User: The target is ribonuclease P protein component 4 from Methanococcus vannielii, part of the enzyme that trims precursor tRNAs. The binder is a nanobody.

Target sequence: MKLKKKFLEKSKNIANERIDILMNFAQKELRCEKKERSKNYVLLSKKIAMRMRMPFPKEWRRRICKNCGSFLIYGKNSSVRIKSKNYSHVVITCLECKHIFRIPIKKSK

Starting nanobody: QLQLVESGGGLVQAGGSMRLSCAASRNIEYYYMGWHRQAPGKQRELVAKIEGERTDYADSVKGRFTISRDNTKNTVYLQMNSLKVEDTAVYYCAAVSITEGRVYWGQGTQVTVSS

Co-folded model of the target and the binder:
């Protein structure tokens, strides 16, 4: 039981590292205007998380369009609007498929 | 974490110009940046923001202030022209991290416009 739990945790750590590498490749390929390669890296990353039955990492989750799978470069292939008066949330529109996301902003003290 | 340091403030005569800088401790390409100000006894208000290539301004500063950024220097600027006494305030740089859902603030720089 203890060894099985330790092995699973190590496997999830390896999976997180692989996802991080692939998502950085997705970003790099998109900056080189290779959209299909970028989407393939995003797809591979999602497959790893699914196989490991782990949630997609928080730092990358908001950089993927949930509707079309595009890597989001804020301000380029996605529109970002910030409720700056009270900083309550961010509205992101994917320009590839027009899907809209809302992300809450935590208040700082 | 992300640190923001404002500079460039000081005393200036009405009608004058001043440029504020906000140096970030890391790459700002994926942050949404803005300038706010707080005059004595008043609430902090948005002055200007830059979201990728798009800029937006408070009505009170449109045509007089320009926000810009240099990603190679991790720096955001606020060019302030035709300064008025009512522009006197502490100016704060803000950075919004979309992935973290957080706002980071600098410590502020004083701008004083004398008549």
């Amino acid at each position: 039981m203890k060894l099985k739990k330790k092995f699973l945790e190590k496997s999830k750590n390896i999976a997180n590292e692989r996802i991080d590498i692939l998502m950085n490749f997705a970003q790099k390929e998109l900056r080189c205007e290779k959209k299909e390669r970028s989407k393939n890296y995003v797809l591979l990353s999602k497959k790893i998380a699914m196989r490991m039955r782990m949630p997609f990492p928080k730092e990358w989750r908001r950089r993927i369009c949930k509707n079309c799978g595009s890597f989001l470069i804020y301000g380029k292939n996605s529109s970002v609007r910030i409720k700056s008066k009270n900083y309550s949330h961010v509205v992101i529109t994917c320009l590839e498929c027009k899907h809209i996301f809302r992300i809450p902003i935590k208040k700082s003290k | 974490q992300l640190q923001l340091v404002e500079s460039g403030g000081g005393l200036v005569q009405a009608g004058g110009s001043m440029r504020l800088s906000c140096a970030a401790s890391r790459n700002i390409e994926y942050y949404y940046m803005g300038w706010h100000r707080q005059a004595p006894g008043k609430q902090r208000e948005l002055v200007a923001k830059i979201e990728g290539e798009r800029t937006d301004y408070a009505d009170s500063v449109k045509g007089r202030f320009t926000i810009s950024r240099d990603n190679t220097k991790n720096t955001v600027y606020l060019q302030m022209n035709s300064l008025k006494v009512e522009d006197t305030a502490v100016y704060y740089c803000a950075a919004v991290s979309i992935t973290e859902g957080r706002v980071y603030w600098g410590q502020g720089t004083q701008v004083t416009v004398s008549s």

What is the site like?

Model: It combines hydrophobic target residues, including Tyr74, Val80, Ile82, Tyr87, Ile92 and Ile105, with basic ones such as Arg31, Arg62, Arg63 and Lys106. The nanobody meets it with CDR3, CDR1 and part of its framework. Numbering runs sequentially along each chain, without an antibody scheme. All structures and effects here are a model's predictions, plausible but not verified by measurement.

User: Tell me if Gly52→Ala with Ala94→Phe compromises binding.

Model: No, predicted binding is intact. In CDR2, position 52 trades a faint contact with target Gly75 for one with Tyr74. In CDR3, phenylalanine rests against target Tyr87, which alanine only grazes. Binder Glu53 gains a salt bridge to target Lys76, while binder Tyr30 loses its hold on target Arg31. Gains and losses may cancel. The starting design remains the parent, the best so far, on which new edits are made.

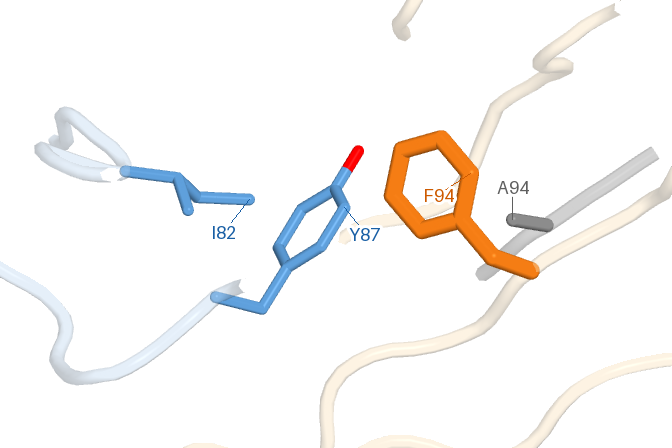
Ala94→Phe beside target Ile82 and Tyr87, with the old side chain gray, the new one orange and target residues blue. These views use one predicted model apiece and draw its polar contacts as dashes; only those that persist from model to model count as bonds in the text.

User: Should Tyr30→Phe with Val96→Tyr go into the affinity-maturation round?

Model: No; the pair is predicted to undermine binding. In the parent, CDR1's Tyr30 hydrogen-bonds to target Gln27 and Arg31, and CDR3's Val96 sits against target Ile82. This candidate cannot be placed reliably on the target. The missing hydroxyl at 30 or the extra bulk at 96 could be responsible, but their effects cannot be separated.

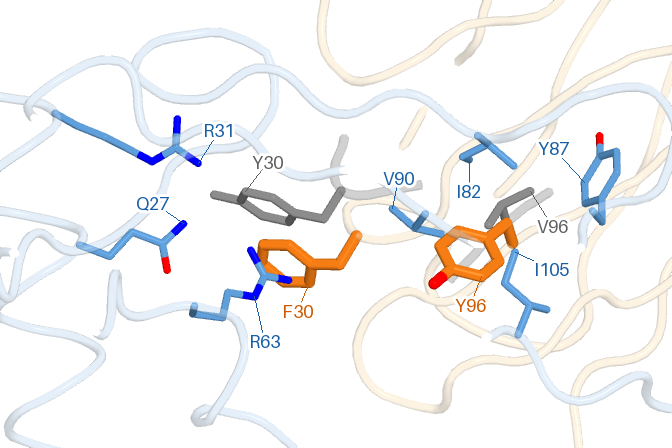
Tyr30→Phe and Val96→Tyr, with target residues including Gln27, Arg31, Ile82 and Tyr87.

User: Might the Glu51→Ser variant be expected to bind the target more poorly?

Model: Yes, poorer binding is expected, so the parent stays. Glu51 in CDR2 only brushes target Val80 and Arg81, and the serine candidate has no dependable modelled arrangement. Such faint contacts do not explain the loss.

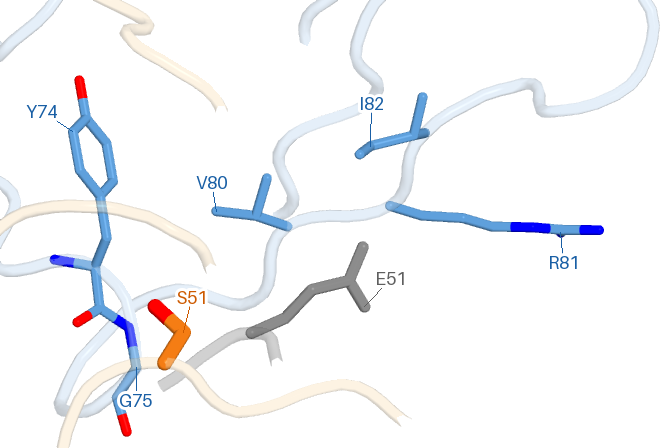
Glu51→Ser near target Tyr74, Val80 and Arg81.

User: Tell me if Lys49→Arg compromises binding.

Model: No, modelled binding holds. This CDR2 lysine skims target Ile82, and arginine, which keeps the charge, skims Ile82 and Ser84. Binder Tyr30 stops leaning on target Arg31, with no evident cost. The edit is not kept.

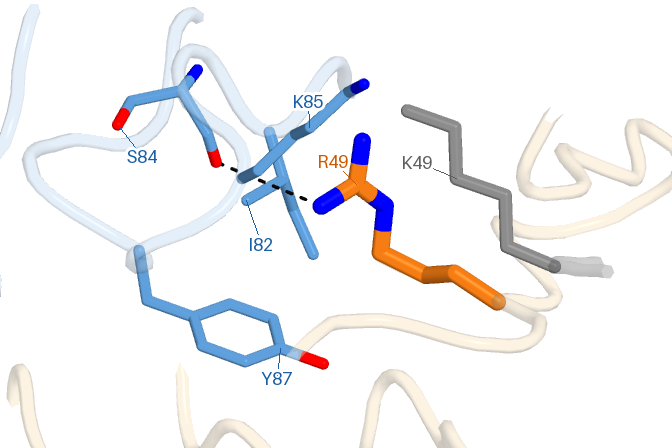
Lys49→Arg with target Ile82, Ser84, Lys85 and Tyr87.

User: Should Glu100→Ala go into the maturation round?

Model: It is optional; predicted binding is unaffected, and the parent stays. Either residue at this CDR3 position hardly reaches target Arg62, suggesting that the acid gains little from that nearby positive charge. Binder Tyr30 again loses its packing against target Arg31.

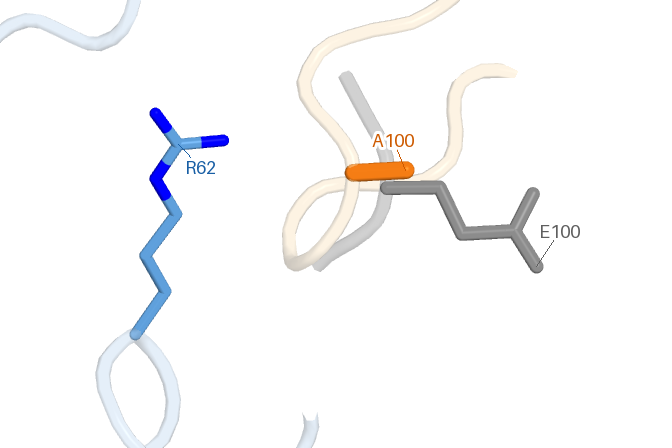
Glu100→Ala beside target Arg62.

User: Might Lys49→Gln be expected to weaken binding?

Model: No; binding is expected to be similar. Glutamine gives up lysine's slight touch on target Ile82 and finds no lasting partner, while binder Glu51 settles against target Gly75. With lysine, arginine and glutamine faring alike, charge here seems unimportant. Lys49 stays.

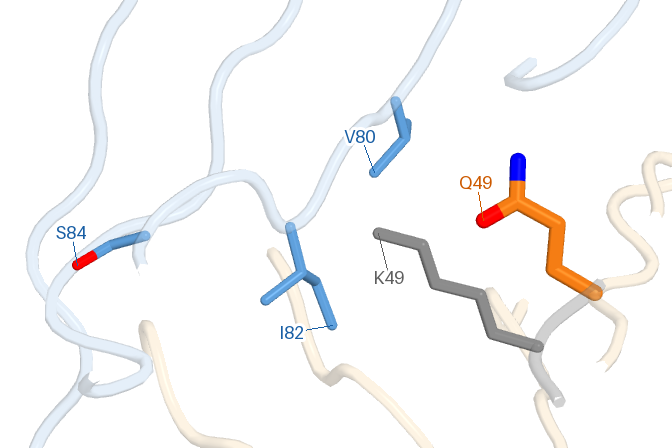
Lys49→Gln near target Val80, Ile82 and Ser84.

User: Tell me if Arg54→Trp compromises binding.

Model: No, computed binding is about the same. Arginine at this CDR2 position just reaches target Ser79, whereas tryptophan spreads across Gly75, Lys76, Ser79 and Leu95. Covering more surface brings no clear advantage here, so the parent is unchanged.

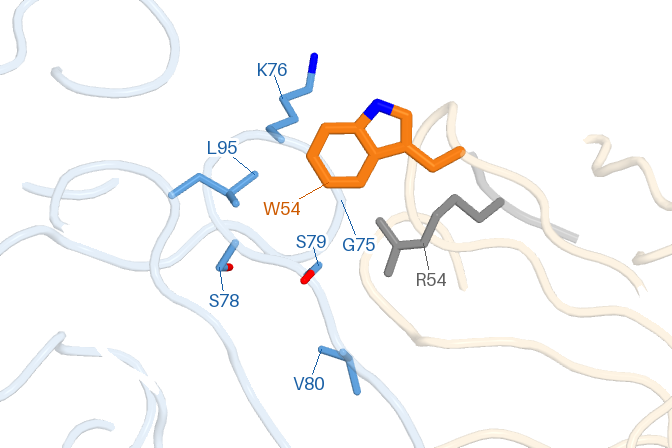
Arg54→Trp with target Gly75, Lys76, Ser79 and Leu95.

User: Should Thr99→Asn go into the maturation round?

Model: It is optional; binding looks unaffected in the model. Both residues at this CDR3 position hydrogen-bond through their backbone to target Arg62. Threonine lies against target Arg63, while asparagine instead lies against Glu59 and hydrogen-bonds to its backbone. Binder Arg44 also meets target Tyr87. It looks like an even exchange and is not carried forward.

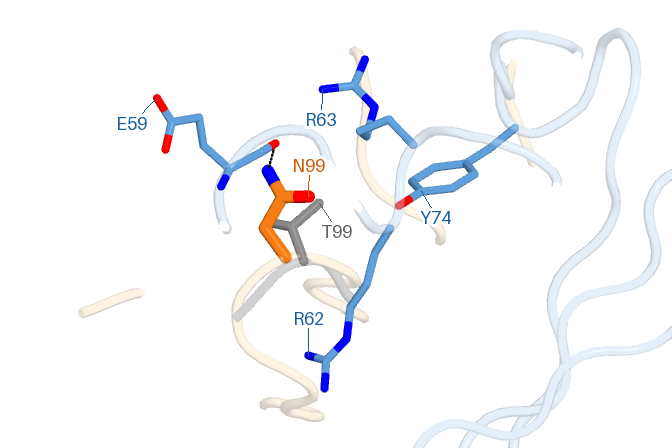
Thr99→Asn among target Glu59, Arg62, Arg63 and Tyr74.

User: Might a candidate with Glu51→Ile and Arg102→Leu bind more poorly?

Model: No; it is predicted to bind better and becomes the parent. Ile51 nestles against target Tyr74 and Val80, a hydrophobic surface that plausibly suits it better than charged glutamate or small, polar serine. In CDR3, Leu102 lies along target Lys106, where arginine only grazes Ile105 and Lys106.

Elsewhere, binder Val103 gains a backbone-to-backbone hydrogen bond with target Lys106, and binder Arg54 and Ala94 close onto target Gly75 and Tyr87, respectively. Since the edits come together, neither can take the credit alone.

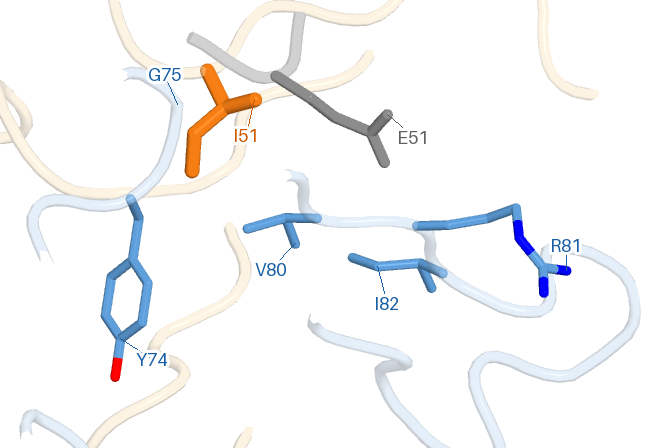
Glu51→Ile with target Tyr74, Gly75, Val80 and Ile82.

User: Tell me if Val103→Trp compromises binding.

Model: No, predicted binding is intact. Like valine, tryptophan at this CDR3 position contacts target Tyr87 and Ile105 and pairs its backbone with Lys106 and Ser108. It adds a hydrogen bond to Ser108 but loses contact with Lys107, and binder Ala94 and Val96 come away from target Tyr87. Backbone pairing may matter more here than side-chain size. Val103 stays.

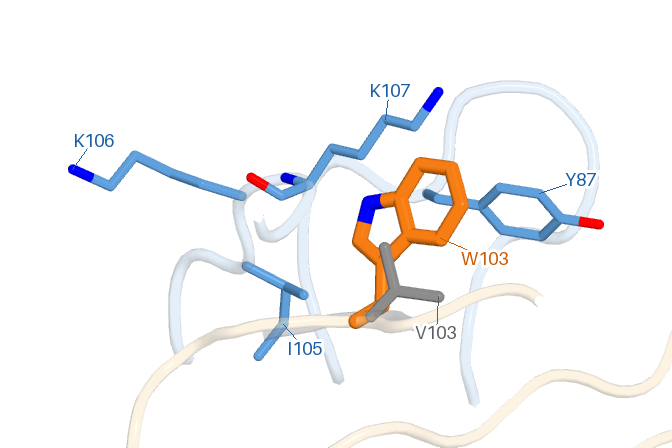
Val103→Trp beside target Tyr87, Ile105, Lys106 and Lys107.

User: Should Gly101→Val go into the maturation round?

Model: No; it is expected to undermine binding. Valine keeps this CDR3 position's backbone bond with target Lys106 and adds contact with Arg62, Ile103 and Ile105. However, binder Ile98 loses its backbone hydrogen bond to target Arg62, and binder Ala94 and Val96 leave target Tyr87. Making room for a side chain may shift the rest of the loop.

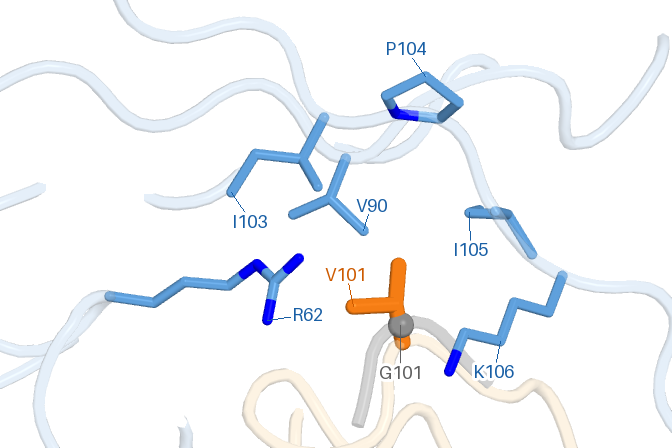
Gly101→Val with target Arg62, Ile103, Ile105 and Lys106.

User: Might the Tyr30→Val variant bind more poorly?

Model: No; similar binding is predicted. Valine cannot make tyrosine's hydrogen bond to target Arg31 and only brushes Arg63 and Tyr74. Binder Ala94 also slips off target Tyr87. The CDR1 hydrogen bond appears dispensable in this parent, which is retained.

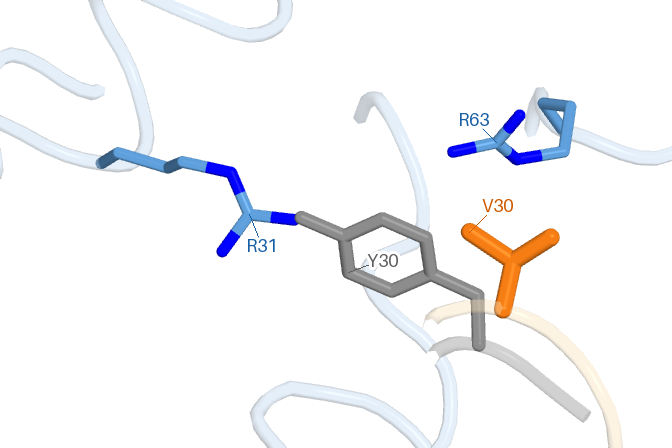
Tyr30→Val near target Arg31 and Arg63.

User: Tell me if Tyr104→Phe compromises binding.

Model: No, modelled binding is preserved. Either ring at this CDR3 position rests on target Ser108, so the hydroxyl seems unnecessary. Binder Ala94 loses contact with target Tyr87, and binder Ile98 its backbone bond to target Arg62. Those losses also occur with Gly101→Val, so alone they probably do not explain that setback. Tyr104 stays.

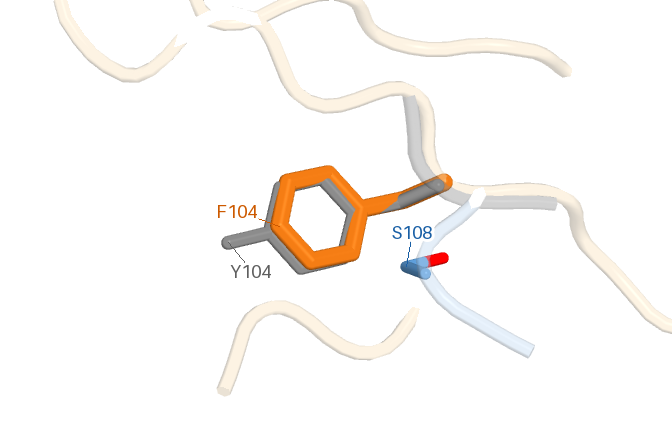
Tyr104→Phe beside target Ser108.

User: Should Thr99→Asp go into the maturation round?

Model: Yes; it is predicted to boost binding, and this candidate becomes the parent. Threonine, in the outgoing parent, lies against target Glu59. Aspartate keeps the backbone bond to target Arg62, sits against Arg63 with a salt bridge, and hydrogen-bonds to Tyr74. Binder Tyr32 also gains contact with target Tyr87. Similarly sized but neutral asparagine brings no gain in the earlier parent, which suggests that the negative charge is what helps.

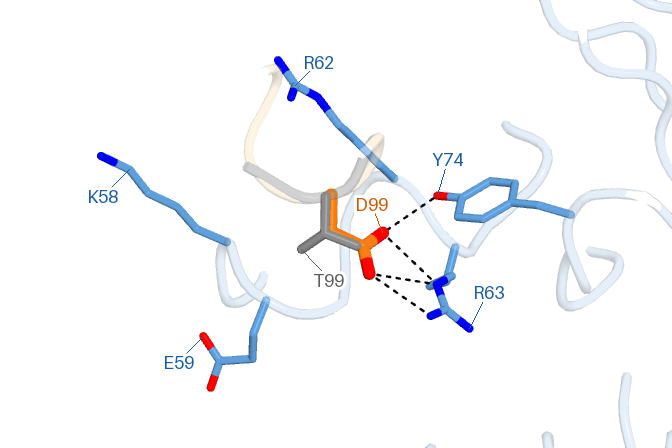
Thr99→Asp among target Glu59, Arg62, Arg63 and Tyr74.

User: Might Val96→Phe with Ile98→Val be expected to bind more poorly?

Model: Yes, far poorer binding is expected, and both CDR3 edits are dropped. Ile98 reaches target Tyr74, Val80, Val90 and Ile92; the shorter valine retains only Tyr74 and the backbone bond to Arg62. Phe96 keeps target Ile82 and Ile105 but exchanges Tyr87 for Val90. Binder Tyr32 and Ala94 also lose target Tyr87, and binder Asp99 its bond to target Tyr74. An underfilled pocket at 98, crowding at 96, or both could be responsible.

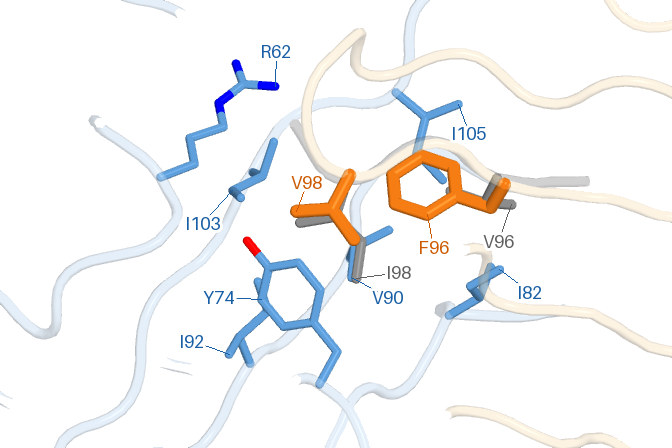
Val96→Phe and Ile98→Val with target Tyr74, Ile82, Val90, Ile92 and Ile105.

User: Tell me if Arg54→Asn compromises binding.

Model: It doesn't; it strengthens predicted binding and joins the parent. Arginine here hydrogen-bonds to the backbone of target Gly75 and Lys76, and asparagine keeps only the Gly75 bond, so the contacts do not explain the gain. A short, neutral, polar residue might cost less to hold in place near a basic loop. Removing the charge may not suffice, given that tryptophan makes no difference in the starting design.

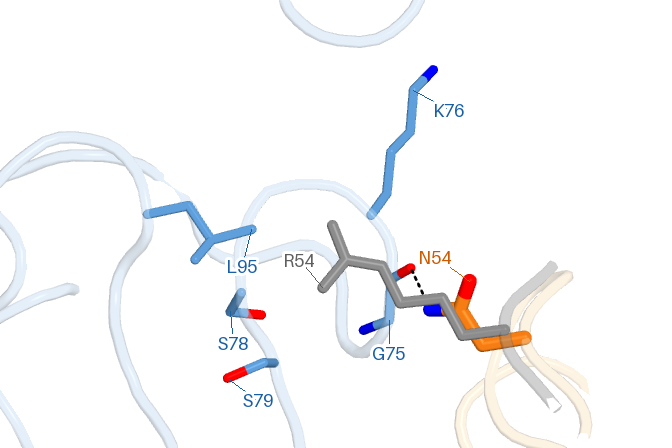
Arg54→Asn near target Gly75, Lys76 and Ser79.

User: Should Ile98→Thr go into the maturation round?

Model: No; it is predicted to undermine binding severely. Threonine still touches target Tyr74 and Ile92, and even hydrogen-bonds to Tyr74, but loses Val80 and the backbone bond to Arg62. Binder Tyr32, Ala94 and Val96 all leave target Tyr87, with Tyr32 picking up target Val80 and Val96 target Val90. A smaller, polar side chain seems a poor match for this hydrophobic pocket. This single edit also makes it plausible that shortening Ile98 contributes to the earlier pair's loss.

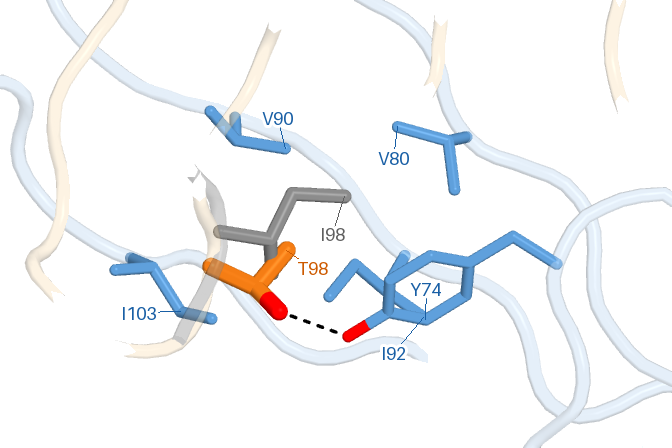
Ile98→Thr among target Tyr74, Val80, Val90 and Ile92.

User: Which design comes out best overall?

Model: The one carrying Glu51→Ile, Arg54→Asn, Thr99→Asp and Arg102→Leu. It is predicted to bind far better than the starting nanobody, with moderate confidence in the modelled interface.

Final sequence: QLQLVESGGGLVQAGGSMRLSCAASRNIEYYYMGWHRQAPGKQRELVAKIIGENTDYADSVKGRFTISRDNTKNTVYLQMNSLKVEDTAVYYCAAVSIDEGLVYWGQGTQVTVSS

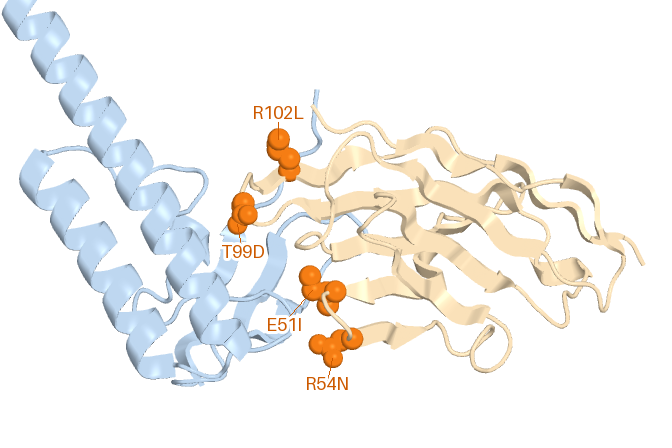
The whole final complex, with the target pale blue, the binder pale orange and side chains that differ from the start as orange spheres.

User: What does this target want from a binder?

Model: The predictions favor a hydrophobic center with well-placed polar contacts around it, carried mostly by CDR3. Binder Ile98 fills the pocket of target Tyr74, Val80 and Ile92, and an aspartate at 99 pairs with target Arg63. Hydrophobic binder residues Ile51 and Leu102 are favored as a pair, and asparagine is preferred to arginine at 54. Binder Gly101 and Val103 pair their backbones with the target stretch from Lys106 to Ser108, while binder Tyr32, His36, Ala94, Val96 and Trp105 gather around target Tyr87.

On the binder, the predictions disfavor a smaller or polar residue at 98, serine at 51 and valine in place of Gly101. Aromatic residues at 96 are suspect, though they appear only alongside other edits. Positions 49, 100, 103 and 104 tolerate the substitutions tried, as 30 does valine, without benefit. Bulk added merely to touch more of the target brings no predicted gain.